Client: What is the starting design, and how does it sit on its target?

Consultant: The target is a GrpB family protein from Ktedonobacterales: MITIVPYDTDWPEQFMLVARPLRAALGDLALRIDHIGSTSVPDLAAKDIIDVQITVADFACTPQLVTLLGTLGYTQAPGIVSDHVPPLYEGPATDWEKRYFRQPADLRPMHLHVRA

The starting design is a 64-residue minibinder: MSEMEKLKERAKELKKLAEENGNKPIPIKVTLNGKEYIIAVTKDDEGKLVVQVLYEGYIFLIKL

Every structure and binding outcome here comes from prediction, with no measurement behind it. The binder's strands lie along the target from R32 to L44, with backbone hydrogen bonds to I33 and H35. Binder D44 and D45 form salt bridges with target R32 and R23, respectively. Binder M4, L7, Y37, Y58 and F60 cover a patch around target P86, L88 and W96. This design is our baseline until a round improves on it.

Client: What does L61->I do in the binder's fourth strand?

Consultant: Predicted binding is about the same, so the baseline stands. Both side chains only graze target I36 and Q53, and isoleucine keeps the hydrophobic character.

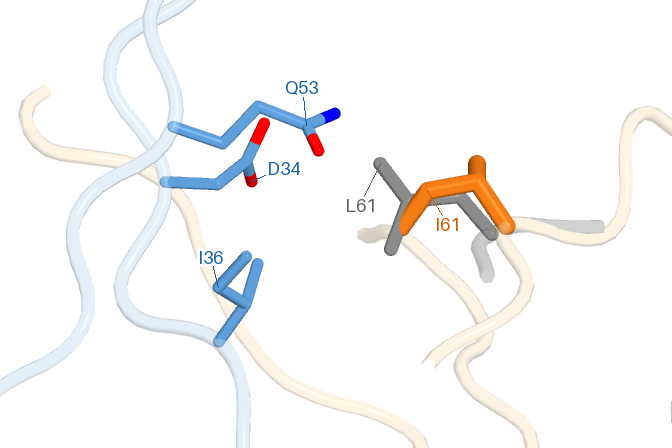
L61->I near target D34, I36 and Q53, with old side chains gray, new ones orange and target residues blue in the close-ups. Throughout, dashed lines are the polar contacts of just the one model drawn; a bond that most other predictions lack is treated as absent in the text.

Client: And L7->A in the first helix, with F60->E in the fourth strand?

Consultant: The pair is predicted to bind worse. Alanine no longer reaches target L88, while glutamate loses target P86 and lies against Y89 and W96. Both remove hydrophobic surface from this patch, so either could be responsible.

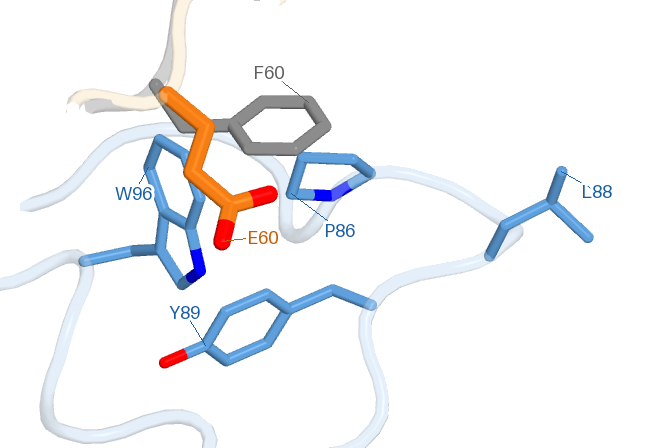
F60->E with target P86, L88, Y89 and W96.

Client: What about E46->A in a loop and Q52->M in the third strand?

Consultant: Predicted affinity is lower. Alanine gives up a faint contact with target R23. Methionine rests against target I36 but cannot reproduce glutamine's hydrogen bonds to S40 and the G37 backbone. That seems the likelier cost, though it is not isolated.

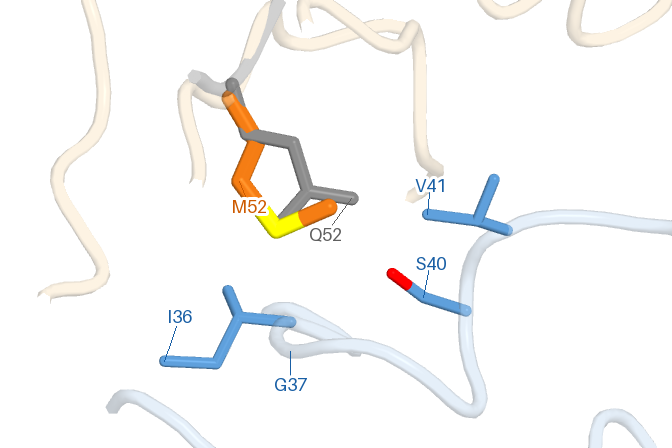
Q52->M with target I36, G37, S40 and V41.

Client: How does L61->K fare?

Consultant: It is predicted to be harmful. Lysine leaves target D34 and I36, only brushing Q53, W96, R115 and A116. A positive charge near R115 may be unwelcome, but such light contacts prove little.

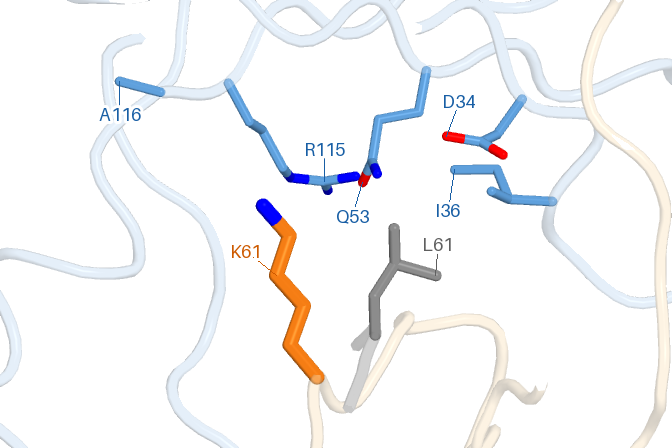
L61->K with target D34, I36, Q53, R115 and A116.

Client: Suppose we combine Q52->Y with Y58->L in the fourth strand?

Consultant: Predicted binding is far weaker, and no reliable complex emerges. A bulky ring may not fit where glutamine bonds to target G37 and S40, and leucine may cover target H84 and P86 less well than tyrosine. Neither explanation can be singled out.

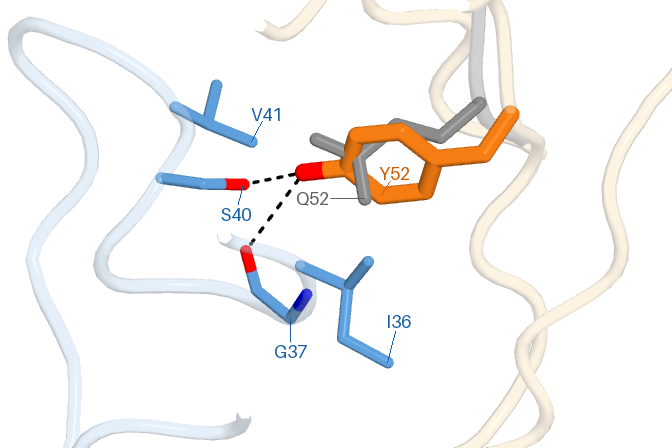
Q52->Y with target I36, G37, S40 and V41.

Client: What happens with K43->G in the second strand and D45->L in the nearby loop?

Consultant: Together they are predicted to be harmless, and the baseline stays. The backbone bonds to target H35 and I33 survive. Leucine loses the salt bridge to target R23 but spreads across A19, R20 and R23 as well as F15, M16 and I33. Binder E46 now pairs with R23, which may compensate.

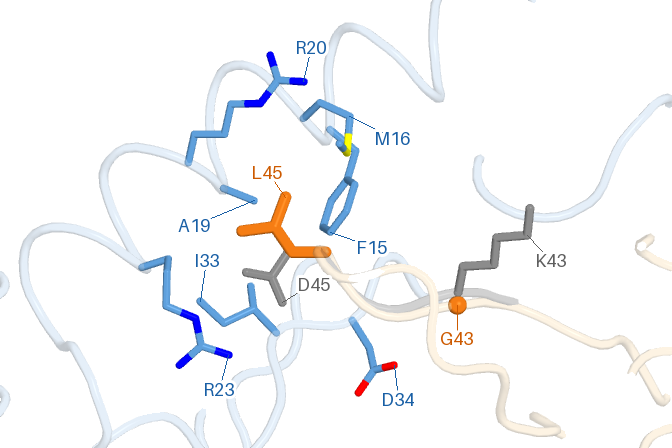
D45->L and K43->G with target F15, M16, A19, R20, R23, I33 and D34.

Client: And D44->N, also in the second strand, with F60->Y?

Consultant: That design is inferior by the score. Neutral asparagine hydrogen-bonds to target D34 but forfeits the salt bridge to R32. Tyrosine keeps target P86 and W96 and adds L88. I suspect the lost charge pair, although the added hydroxyl could also matter.

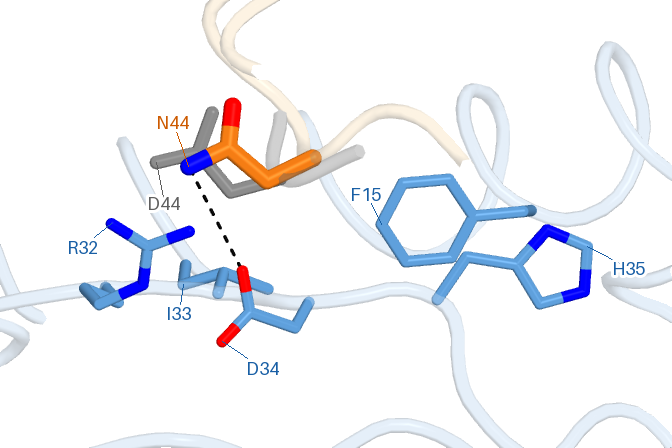
D44->N with target F15, R32, I33, D34 and H35.

Client: What of P27->K in the first strand and E36->K in the second?

Consultant: Predicted binding is stronger, and both substitutions enter the baseline. K27 keeps proline's contact with target V41 and adds hydrogen bonds to the backbone of P42 and D43, which proline cannot donate. Position 36 has no lasting target contact either way. Elsewhere, binder E46 pairs with target R23, and binder L49 gains a backbone hydrogen bond to target R32. K27 is the plausible contributor, but the gain belongs to the pair.

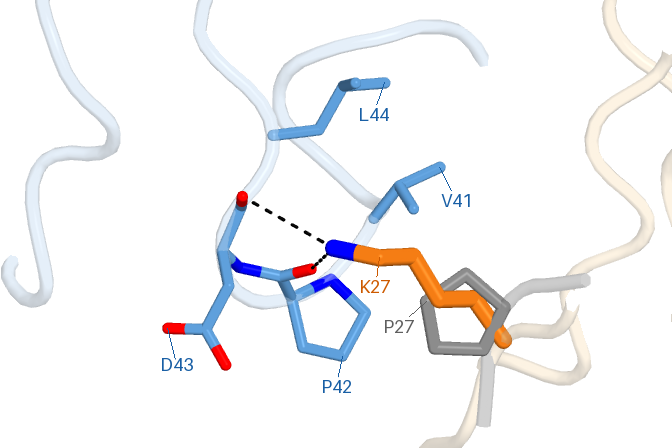
P27->K with target V41, P42, D43 and L44.

Client: How does D44->E compare with that baseline?

Consultant: It is predicted to bind worse. Glutamate still touches target D34 but loses the R32 salt bridge, and binder M4 and Y37 slip off target L88. Since the charge is unchanged, aspartate's shorter reach appears to matter.

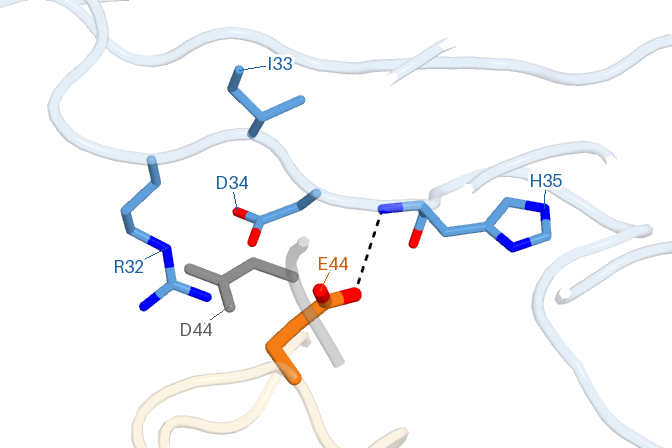
D44->E with target R32, I33, D34 and H35.

Client: What about Y37->D in the second strand, with F60->L?

Consultant: Predicted affinity is much lower, with no dependable placement of the binder. In the baseline, both rings lie against target L88, and binder F60 also meets P86 and W96. Making one charged and the other smaller may undo that hydrophobic cluster.

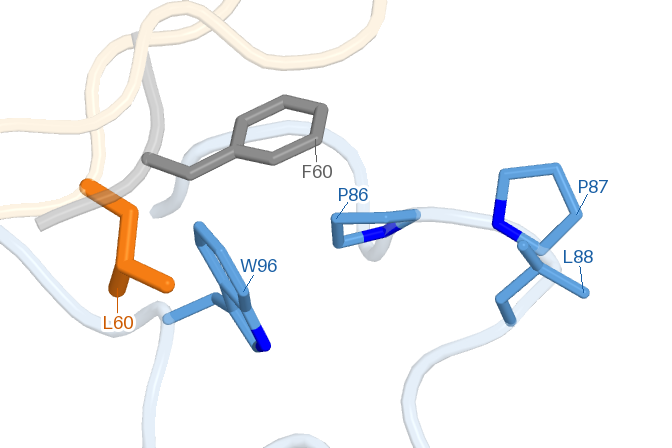
F60->L with target P86, P87, L88 and W96.

Client: And L54->F in the third strand?

Consultant: Predicted binding hardly changes, so leucine stays. The ring keeps target V41 and trades S38 for G37, suggesting room for a larger hydrophobic group but no reward for it.

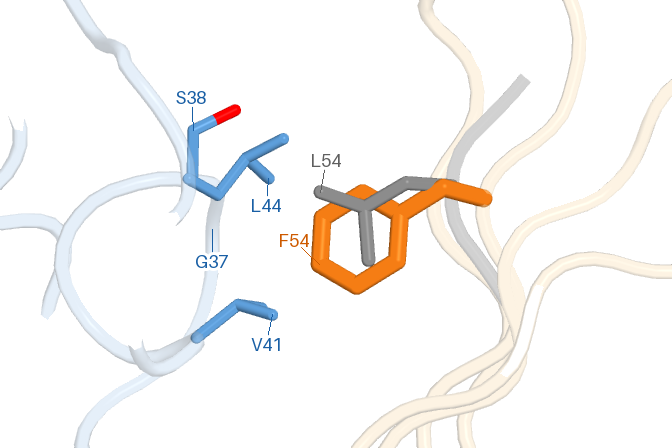
L54->F with target G37, S38, V41 and L44.

Client: What does E46->L do?

Consultant: It is level by the score and is not kept. A nonpolar contact with target R23 replaces the salt bridge. That bridge looks dispensable, perhaps because binder D45 also pairs with R23.

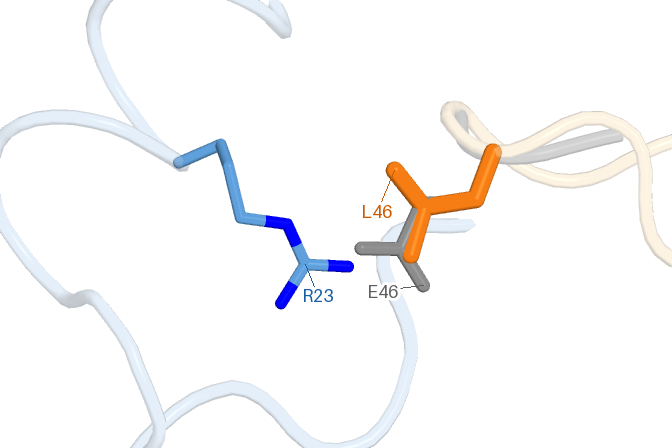
E46->L with target R23.

Client: What if L61->I is made on this baseline?

Consultant: Here it is predicted to be helpful, and it is carried forward. Both residues just skim target I36 and Q53, so the contacts offer no explanation. Isoleucine's branched side chain generally suits strands, but it makes no difference in the starting design, so any benefit seems to depend on context.

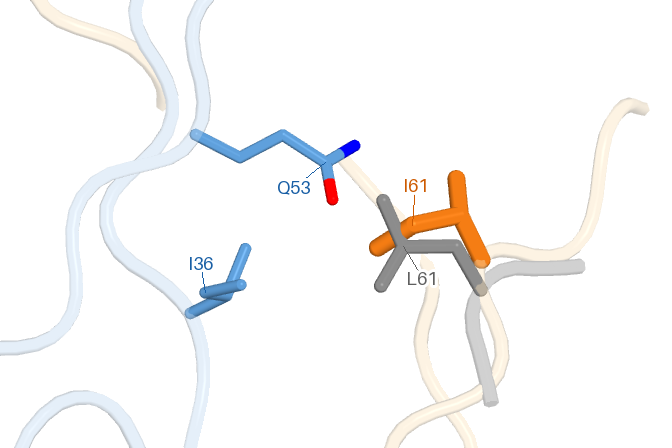
L61->I with target I36 and Q53.

Client: And R10->K in the first helix?

Consultant: Predicted affinity is essentially unchanged, as is the baseline. The swap preserves the positive charge, and neither residue steadily meets the target.

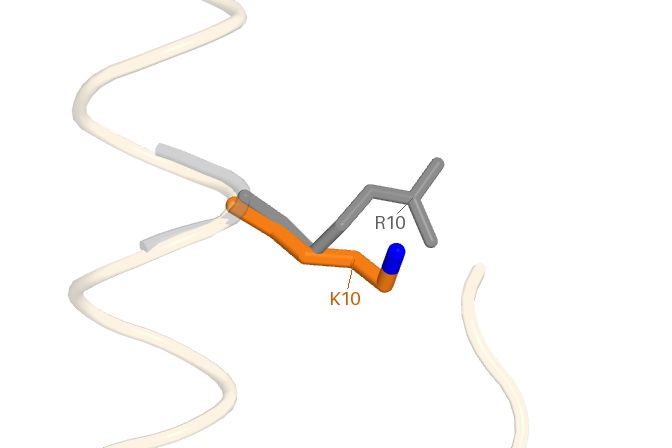
R10->K, with no target residue near enough to draw.

Client: How about P25->I in a loop, with G47->E in the third strand?

Consultant: Predicted binding is weaker. Isoleucine touches target P42 as proline does, and position 47 stays clear of the target, so the contacts leave the drop unexplained. Proline and glycine have unusual backbone preferences, and replacing either might disturb the binder's shape.

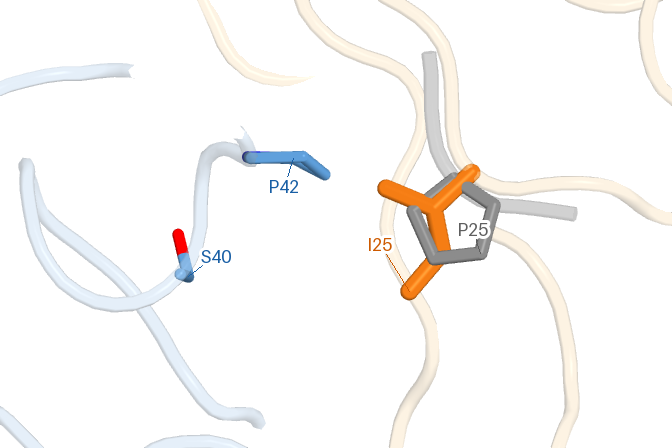
P25->I with target S40 and P42.

Client: What comes of N33->K, in another loop?

Consultant: It is predicted to be neutral and is not adopted. The added charge finds no steady partner on the target, and asparagine has none either.

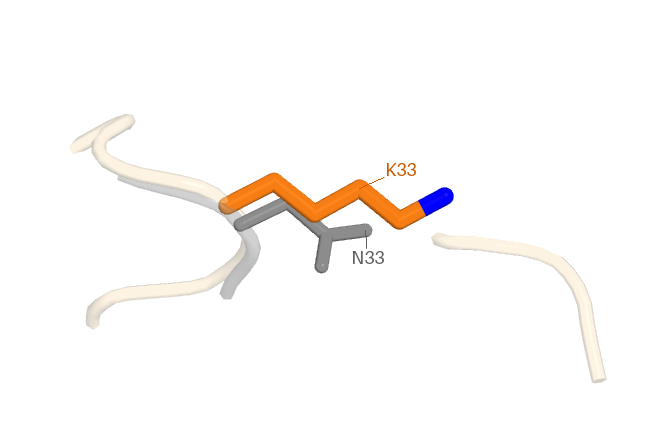
N33->K, with no target residue in drawing range.

Client: And K48->W in the third strand, with F60->S?

Consultant: The pair is far inferior by the score and yields no trustworthy pose. In the baseline, binder F60 nestles against target P86, L88, Y89 and W96, a surface that small, polar serine could hardly cover. Binder K48 bonds to target R32 through its backbone, which tryptophan could also do, though its bulk may interfere.

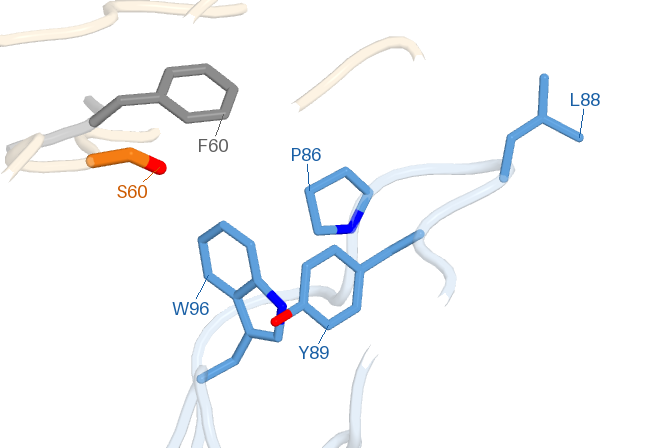
F60->S with target P86, L88, Y89 and W96.

Client: What does D45->L do on its own?

Consultant: It is predicted to bind much worse. As before, leucine keeps the backbone bond to target I33, gains contact with A19 and R20, and loses the R23 salt bridge. That loss may be costly here, yet it is tolerated alongside K43->G in the starting design. The baselines differ too, so we cannot conclude that glycine rescues it.

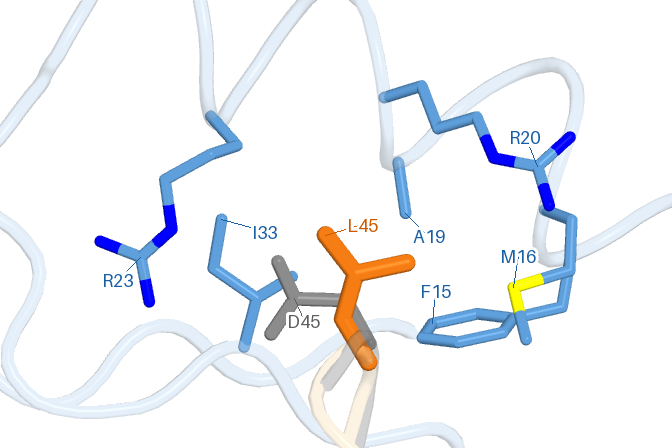
D45->L with target F15, M16, A19, R20, R23 and I33.

Client: And R10->K together with N33->K?

Consultant: Predicted binding is about equal, so the baseline holds. As when each is made alone, neither lysine settles against the target.

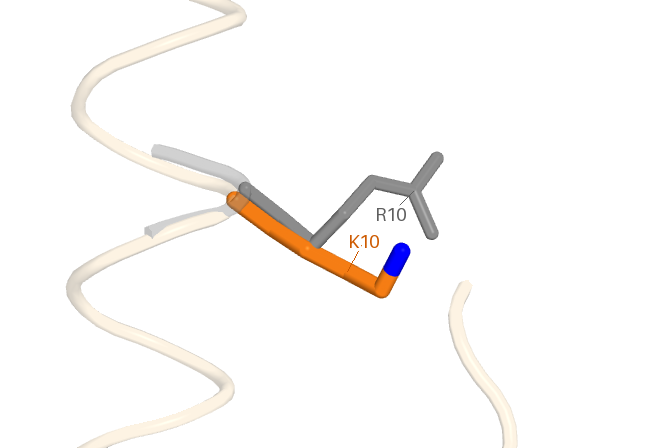
R10->K, with no target residue close enough to show.

Client: Which design is best overall?

Consultant: The one carrying P27->K, E36->K and L61->I, which is predicted to bind far better than the start, with a confidently modelled interface: MSEMEKLKERAKELKKLAEENGNKPIKIKVTLNGKKYIIAVTKDDEGKLVVQVLYEGYIFIIKL

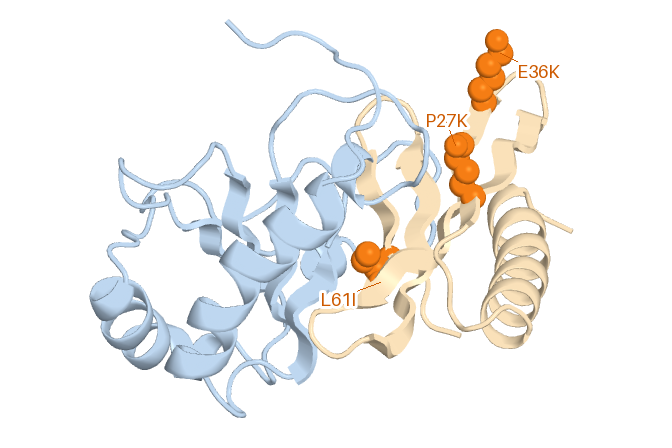
The final complex, target pale blue and binder pale orange, with side chains changed from the start as orange spheres.

Client: So what does this target want from a binder?

Consultant: The predictions favor strands laid along target R32 to L44, held by backbone bonds and well-placed polar groups. They favor aspartate at binder 44 for target R32, aspartate at 45 for target R23, and glutamine at 52 for target S40 and the neighboring backbone. Lysine at binder 27, reaching the backbone of target P42 and D43, is favored in company with K36.

For the patch around target P86, L88 and W96, they favor keeping binder Y37, Y58 and F60. Every design that replaces one has weaker predicted binding, although each also carries another substitution, as do those replacing Q52. Binder 54 accepts leucine or phenylalanine, 61 does best as isoleucine, and 10, 33 and 46 show some latitude.

The predictions argue against lengthening D44, trading D45 for hydrophobic contact, putting lysine at binder 61, replacing P25 and G47 together, or stripping aromatic side chains from that hydrophobic patch.